User: Which surface of the target does this binder cover? The target is the SprT-like domain-containing protein from Nitrospirales, perhaps one domain of it, and the binder is a 67-residue minibinder.
Target sequence: MRGTISQMKYDDFVYTRMMQAKKTKRLETMLRDAIRHFPELHGESISVGYTKRLGEAEIRRLLIRLNPRKLSYYVIGHELTHLVQGLKDRLGDHAIPKGEIACDIWTIARSDLFLDEPPGYLDVGRRVLLNWTSHRNRVRSLCIEAIEKRKIRRTYIQWLTAEIRSSSQ
Starting binder sequence: MRREALSEETARRVSERYLRKYDIDAEILQVDSDEDGTTVAFRYEGELYSLDISPEGKVFRFQKLDR

Here is the predicted structure of the unmutated complex.
Amino acid sequence: MRGTISQMKYDDFVYTRMMQAKKTKRLETMLRDAIRHFPELHGESISVGYTKRLGEAEIRRLLIRLNPRKLSYYVIGHELTHLVQGLKDRLGDHAIPKGEIACDIWTIARSDLFLDEPPGYLDVGRRVLLNWTSHRNRVRSLCIEAIEKRKIRRTYIQWLTAEIRSSSQ
Amino acid sequence: MRREALSEETARRVSERYLRKYDIDAEILQVDSDEDGTTVAFRYEGELYSLDISPEGKVFRFQKLDR
Repeated sequence: MRGTISQMKYDDFVYTRMMQAKKTKRLETMLRDAIRHFPELHGESISVGYTKRLGEAEIRRLLIRLNPRKLSYYVIGHELTHLVQGLKDRLGDHAIPKGEIACDIWTIARSDLFLDEPPGYLDVGRRVLLNWTSHRNRVRSLCIEAIEKRKIRRTYIQWLTAEIRSSSQ
Repeated sequence: MRREALSEETARRVSERYLRKYDIDAEILQVDSDEDGTTVAFRYEGELYSLDISPEGKVFRFQKLDR
């Protein structure tokens, strides 16, 4: 039943009262940039709330909570990915597995935009943590490969962490 | 029902254990706790970083800080 969906639909976040008082132009810009990479959420009304410390998602409410003073594309992408994890029945074979590590893997694989800081749950090791900018593109390629490998093996995360820790040749 | 904030001492120990796991010999600079979690700032080899720790004591974010 959807008619023409304009680009403005991606810009129609619903801010909680607290976030209305706390939001910045930077947060609004980053959310607009990030949502373009989530076609699964197209046409949904996403609520944006405030948190001082932890980013979080309430899947049933299509709500994410963010801290404007500790914002990154990675954090935004991670929380939006949690909302997509709640769409498993609609997405079928393209569903994102539950859990924080899978959330990181799918966030990183989704777009270069979400690589502005290292993942919090996927264990990328010391060398990558300290030198993220130098390694992030390779980590993303490996996450994309890990998603494909999951189709044929259950140990795709174990494979991924081993590959990330391998020396770059 | 309500979560208690991590004590500064607990947050330091969690941070030190996490950083030691990765062989990062860092100087803890500041601990900021509330009921939503804890942020720990540290210095390593002249650069500034932060960890975010859940109320359950799990590190879930490692970030290099820009100035």

Reply: It covers a patch built from several loops and a helix. One side is basic, with K52, R53 and K70 around L54. Next to it are E117, G120 and Y121, and beyond them D123, G125 and the helix residues R126, L129 and L130. The binder meets this patch with helix 1, the loop after it, and strands 2, 3 and 4. Nothing here is measured: the structures and the effects on binding are all computed. The starting design is the first baseline, and a change joins the baseline only if it is predicted to improve binding.

User: Start with helix 1. Would Y22K be a gain or a loss for binding to the target?

Reply: A loss, by prediction, so Y22 stays. In the baseline, Y22 hydrogen-bonds to target D123 and lies against G125, R126 and L129, while its backbone hydrogen-bonds to R126. With K22, the model no longer settles on a reliable arrangement. Lysine could still attract D123, but it has no aromatic ring and puts a positive charge near R126, which probably costs more.

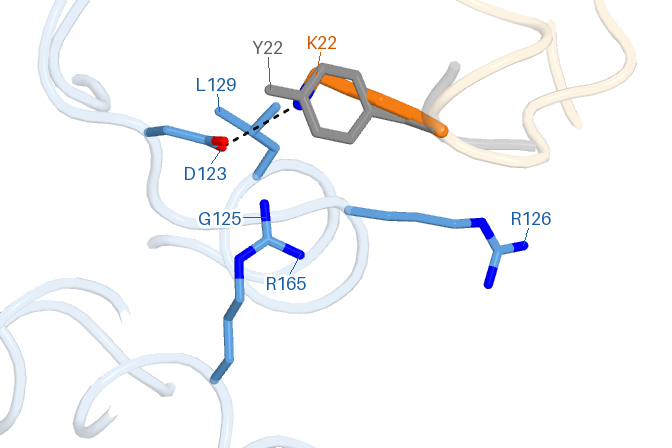
Y22K beside target residues D123, G125, R126 and L129, with the old side chain in gray, the new one in orange and the target in blue. The close-ups each come from a single predicted structure, whose polar contacts are dashed; the description keeps to bonds found in a majority of the models.

User: On strand 2, is the Y44K variant predicted to bind the target less well than the baseline?

Reply: Yes, much weaker binding is predicted, and Y44 is kept. Y44 hydrogen-bonds to target R126 and covers part of L130. K44 gives no dependable pose in which to read new contacts. The likely problem is charge: lysine and R126 are both positive, and lysine has no ring to offer L130.

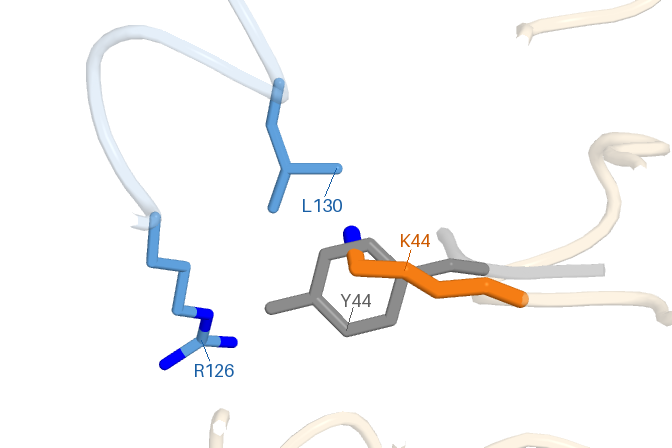
Y44K beside target residues R126 and L130.

User: Does binding survive F62W, on strand 4, intact?

Reply: No, it is predicted to weaken, so F62 remains. F62 rests on target L129, a greasy contact between two nonpolar side chains. W62 is also aromatic and mostly nonpolar, yet the prediction for it is uncertain about how the partners sit. Tryptophan's larger size may be the difficulty, though no contacts are available to confirm that.

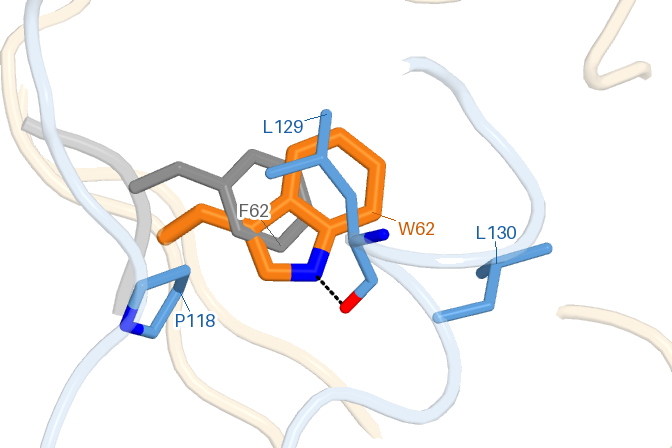
F62W beside target residues P118, L129 and L130.

User: Next to it on strand 4, would R61G be a gain or a loss?

Reply: A loss is predicted, and R61 stays. R61 forms a salt bridge with target E117, and its side chain hydrogen-bonds to the backbone of K70. Glycine has no side chain to do either, and the model finds no trustworthy placement for the variant. Losing the positive charge opposite E117 is the probable reason.

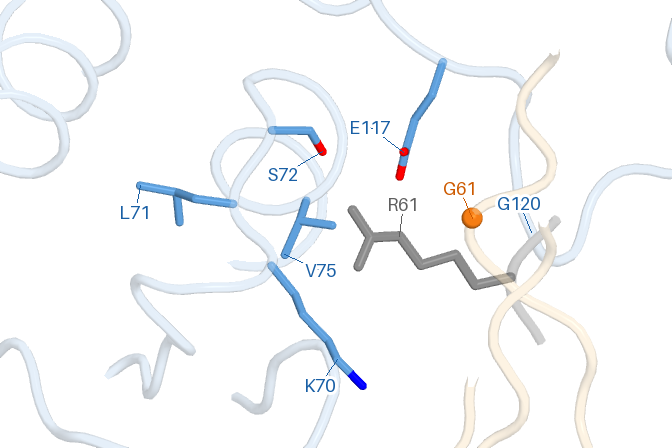
R61G beside target residues K70, E117 and G120.

User: Is the R61L variant predicted to bind less well than the baseline?

Reply: Yes, far less well, according to the prediction, so the baseline is unchanged. Leucine restores bulk at position 61 but not charge. It cannot replace the salt bridge to E117 or the hydrogen bond to the K70 backbone, and the modelled complex is again unreliable. Bulk alone does not seem to be what this spot needs.

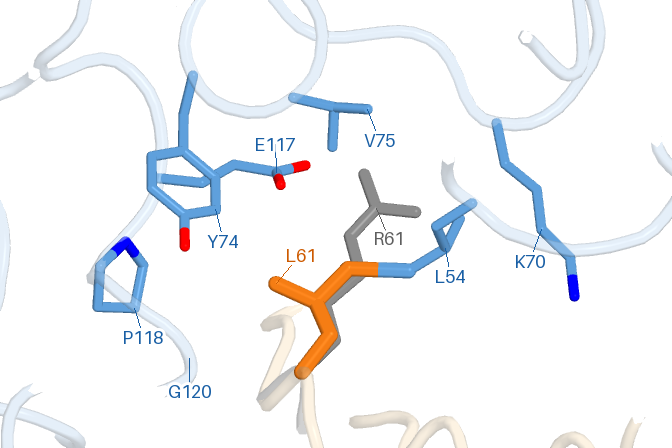
R61L beside target residues L54, K70 and E117.

User: On strand 3, does binding survive D52W intact?

Reply: Yes, and it is predicted to improve, so W52 joins the baseline. D52 makes a salt bridge with target K70. W52 gives that up and instead lies across L54 and K70. Other contacts shift too. Y49 gains a hydrogen bond to the backbone of L130, K58 reaches Y121, and F60 reaches G120. In exchange, D36 leaves R53, T39 loses its hydrogen bond to K70, and R61 loses the one to K70's backbone. A broad aromatic side chain over L54 probably outweighs the lost charge pair.

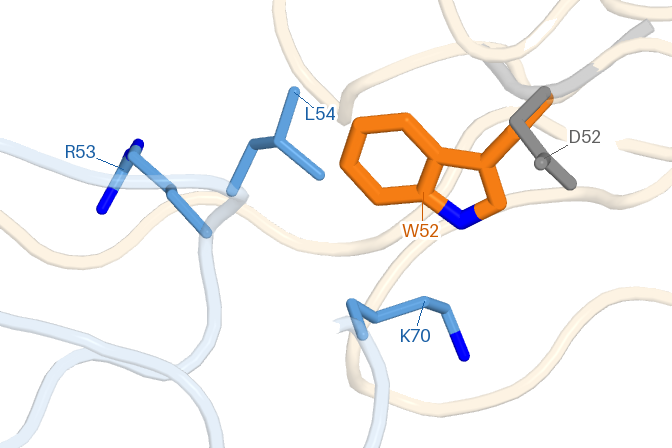
D52W beside target residues R53, L54 and K70, with the old binder laid onto the new pose.

User: With W52 in place, would R61V be a gain or a loss?

Reply: A large loss, by prediction, and R61 is retained. In this baseline R61 lies along target L54 and K70 and keeps its salt bridge with E117. V61 is shorter and uncharged, and the model cannot place the variant with confidence. As with glycine and leucine, the missing positive charge is the likely cause.

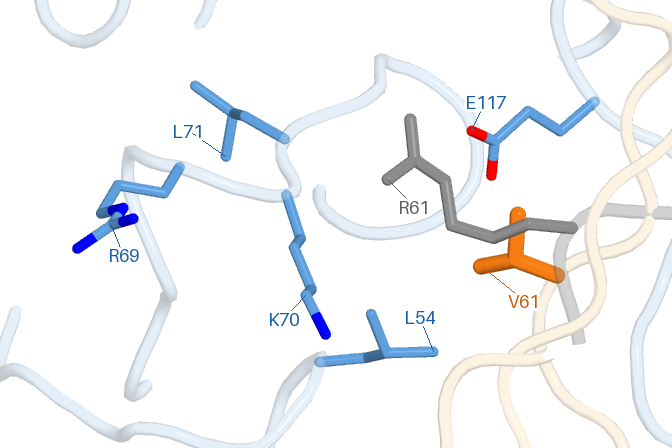
R61V beside target residues L54, K70 and E117.

User: Take two changes together, R2K in the N-terminal loop and F60L on strand 4. Is this variant predicted to bind less well than the baseline?

Reply: No, better binding is predicted, and both changes are carried forward. R2 sits against target K52, where two positive charges are close together; K2 has no lasting contact with the target. F60 touches L54, G120 and Y121, while the smaller L60 keeps only Y121. Meanwhile W52 reaches R53, and R61 regains its hydrogen bond to the K70 backbone. Relief of the clash of charges at K52 may help, but the design does not show which change matters.

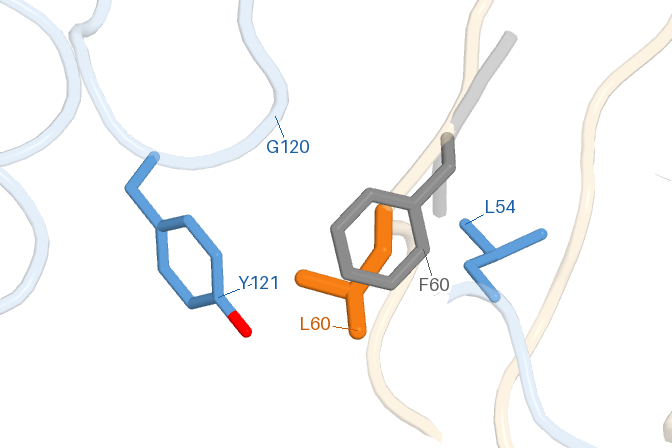
F60L beside target residues L54, G120 and Y121.

User: Another pair: I24R, in the loop after helix 1, and Y44H. Does binding survive them intact?

Reply: No, it is predicted to weaken greatly, so I24 and Y44 stay. I24 rests on target L130, and Y44 covers the same leucine while hydrogen-bonding to R126. With both replaced, the predicted pose cannot be relied on. Arginine puts a charge where I24 meets a nonpolar leucine, a plausible source of trouble. The share due to Y44H is unknown.

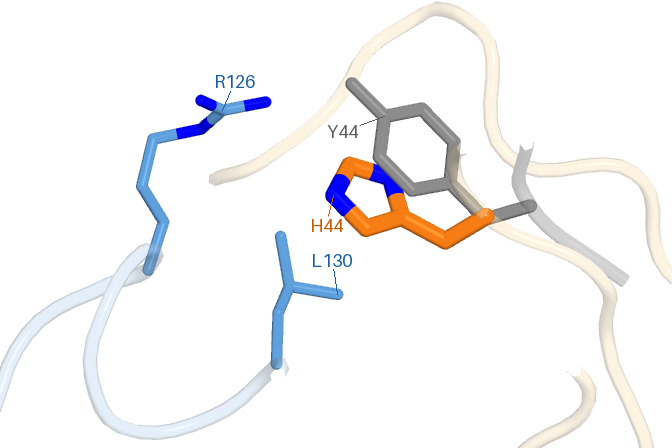
Y44H beside target residues R126 and L130, with the variant laid onto the earlier design's pose.

User: Would W52Y together with R61E be a gain or a loss?

Reply: A heavy loss is predicted, and neither change is kept. W52 spans target R53, L54 and K70. R61 touches L54, pairs with E117 and hydrogen-bonds to the K70 backbone. No arrangement of the double variant is predicted with confidence. E61 would set a negative charge against E117, which probably hurts; whether Y52 is harmful by itself cannot be told from this pair.

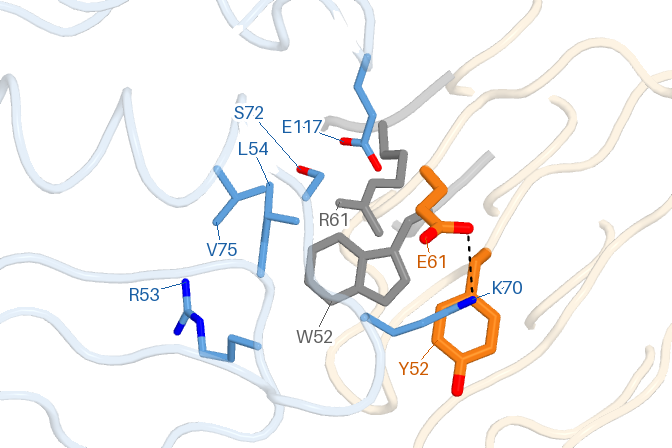
W52Y and R61E beside target residues R53, L54, K70 and E117.

User: And R61F with F62L: is the pair predicted to bind less well than the baseline?

Reply: Yes, much weaker binding is predicted, so R61 and F62 remain. R61 has the contacts just described, and F62 now rests on both L129 and L130 of the target. The pair leaves the model without a clear binding pose. F61 cannot form the salt bridge with E117, which is a likely part of the loss, but the effect of L62 is not separated here.

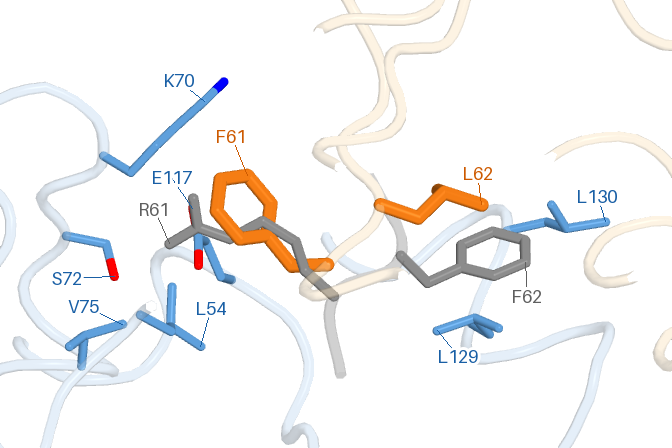
R61F and F62L beside target residues L54, K70, E117, L129 and L130.

User: In the loop before strand 2, does binding survive D36W intact?

Reply: Yes, and it is predicted to improve, so W36 enters the baseline. D36 lies against target K52, and W36 lies against the same lysine. The list of contacts therefore does not explain the gain. One possibility is that the larger aromatic side chain covers more of K52 than aspartate can.

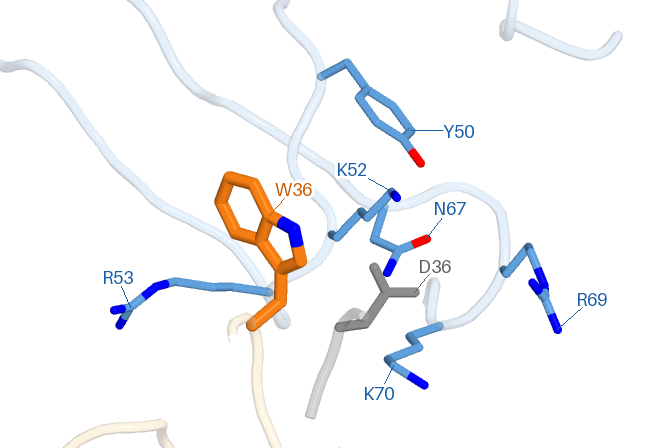
D36W beside target residues K52, R53 and K70.

User: On strand 4, would L60I plus F62M be a gain or a loss?

Reply: A severe loss, by prediction, and the baseline keeps L60 and F62. I60 holds on to target Y121 and adds L54, so position 60 loses no contact. At position 62, F62 rests firmly on L129 and L130, whereas M62 only grazes P118 and L129. That weakened contact is the more visible fault, although the two changes are not tested apart.

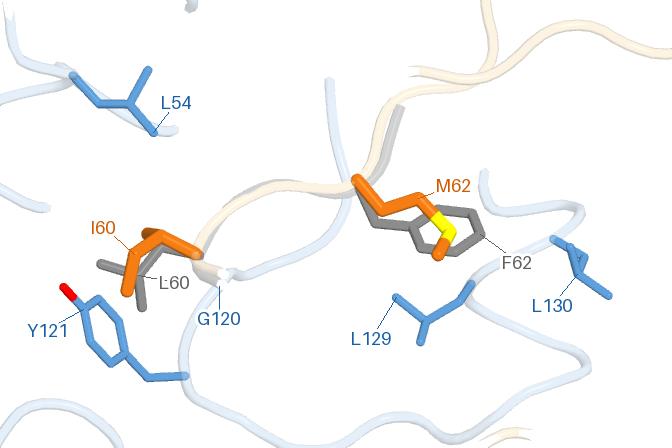
L60I and F62M beside target residues L54, Y121, L129 and L130.

User: Is the F62Y variant predicted to bind less well than the baseline?

Reply: Yes, far weaker binding is predicted, so F62 stays. Tyrosine keeps the ring but adds a polar hydroxyl. F62 faces two nonpolar target residues, L129 and L130, and that extra polarity is probably unwelcome there. The model offers no firm pose for Y62, so its actual surroundings are unknown.

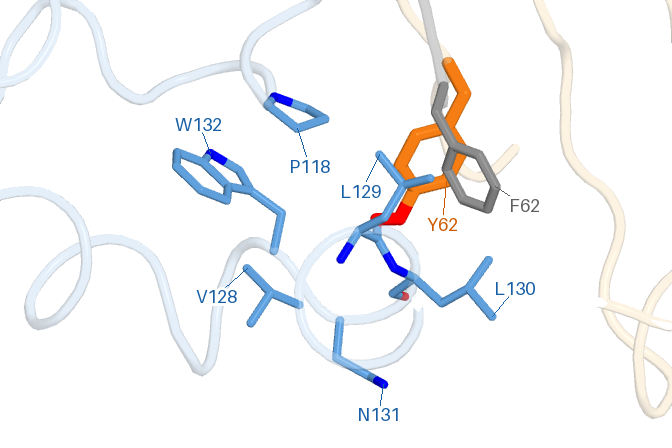
F62Y beside target residues P118, L129 and L130.

User: Does binding survive R61P intact?

Reply: No, it is predicted to weaken drastically, and R61 is kept. R61 touches target L54, hydrogen-bonds to the K70 backbone and forms the salt bridge with E117. Proline has no charge to pair with E117, and the computed complex loses its definition. Proline can also disturb a strand, so the charge may not be the whole story.

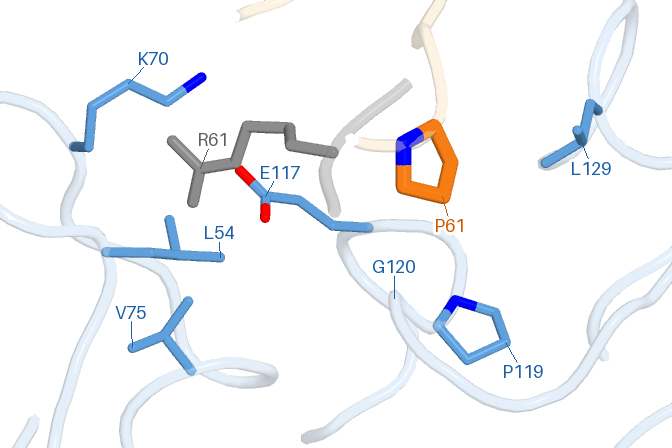
R61P beside target residues L54, K70 and E117.

User: Would F62L, tested alone, be a gain or a loss?

Reply: A loss is predicted, so F62 remains. This variant does have a readable pose, and L62 touches the same target residues as F62, namely L129 and L130. The contacts alone do not account for the result. Leucine is smaller and has no aromatic ring, so it may simply cover the two leucines less well.

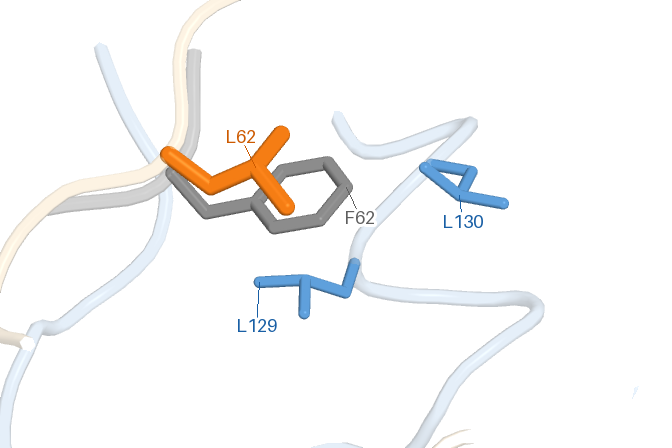
F62L beside target residues L129 and L130.

User: And R61E alone: is it predicted to bind less well than the baseline?

Reply: Yes, much weaker binding is predicted, and R61 stays. This change turns a positive side chain into a negative one facing target E117, so attraction probably becomes repulsion. No credible pose emerges. R61E is therefore predicted to be damaging without W52Y beside it; the effect of W52Y alone is still open.

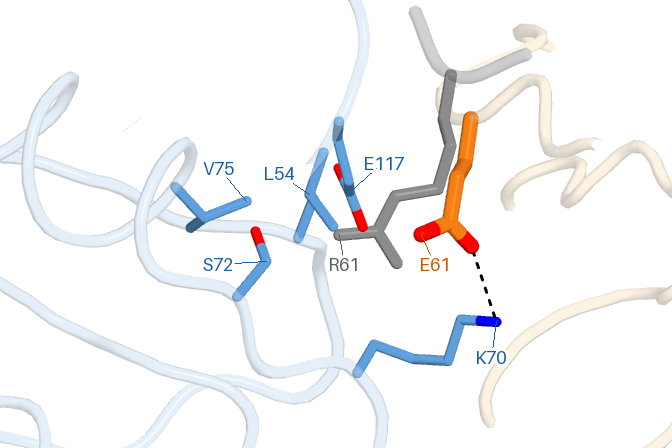
R61E beside target residues L54, K70 and E117.

User: Back near the N-terminus, does binding survive R3A intact?

Reply: Yes, intact: the prediction is about level with the baseline, which keeps R3. R3 makes only a marginal contact with target R53, and A3 makes no lasting one. Two positive side chains have little to offer each other, so losing this touch probably costs little.

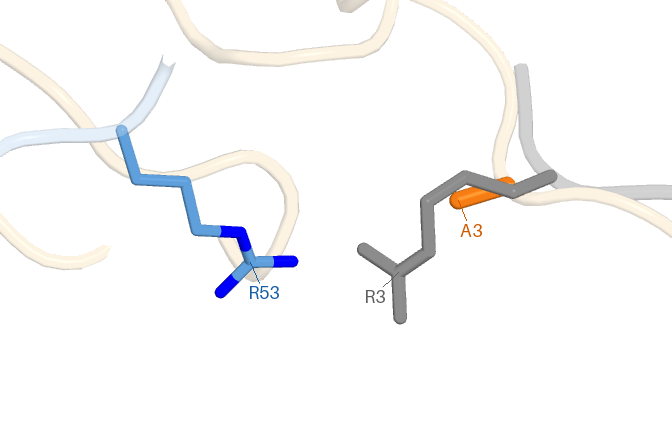
R3A beside target residue R53.

User: Would L60F with F62Q be a gain or a loss?

Reply: A very large loss, by prediction, so L60 and F62 are kept. L60 rests on target Y121, and F62 on L129 and L130. The variant has no pose worth interpreting. Q62 would place a polar amide against two leucines, a probable handicap. L60F returns position 60 to its starting residue, but its own effect is not isolated.

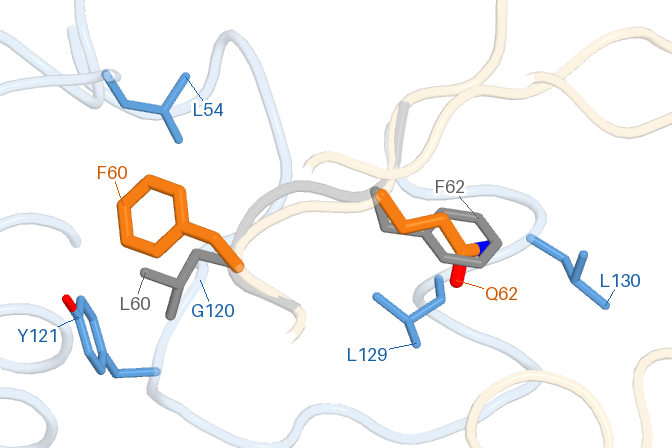
L60F and F62Q beside target residues G120, Y121, L129 and L130, with the variant laid onto the earlier design's pose.

User: Which design is the best overall, then?

Reply: The one carrying R2K, D36W, D52W and F60L. It is predicted to bind far better than the starting design, and its modelled interface is confident.
Final binder sequence: MKREALSEETARRVSERYLRKYDIDAEILQVDSDEWGTTVAFRYEGELYSLWISPEGKVLRFQKLDR

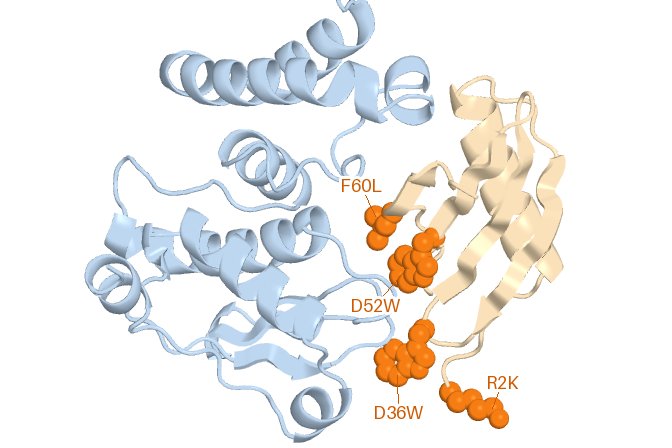
The whole final complex, with the target in pale blue, the binder in pale orange and the side chains that differ from the start as orange spheres.

User: What does this target want from a binder?

Reply: The predictions favor matching each part of the patch with its own chemistry.

Opposite E117, they favor arginine at position 61. Every replacement tried there is predicted to lose, whether small, greasy, aromatic or negative, though R61F is only seen alongside F62L.

Over L129 and L130, they favor phenylalanine at 62. Tryptophan, tyrosine and leucine are each predicted to lose alone; methionine and glutamine are predicted to lose in pairs. A nonpolar ring of that size seems to suit the spot, and polar groups are best avoided.

Around D123 and R126, they favor tyrosines at 22 and 44, which combine a ring with hydrogen bonding. Lysine is a poor substitute at either. I24 suits L130, and a charge there looks risky, though I24R is tested only together with Y44H.

Along the basic edge, tryptophan at 52 covers R53 and L54, and tryptophan at 36 covers K52. Both are predicted gains over aspartate, so broad aromatic surface seems to serve better here than a single negative charge. Extra positive charge near K52 and R53 has little to recommend it: R3 appears dispensable, and R2K arrives with a predicted gain shared with F60L. Leucine at 60 is adequate against Y121, but its separate value remains unsettled.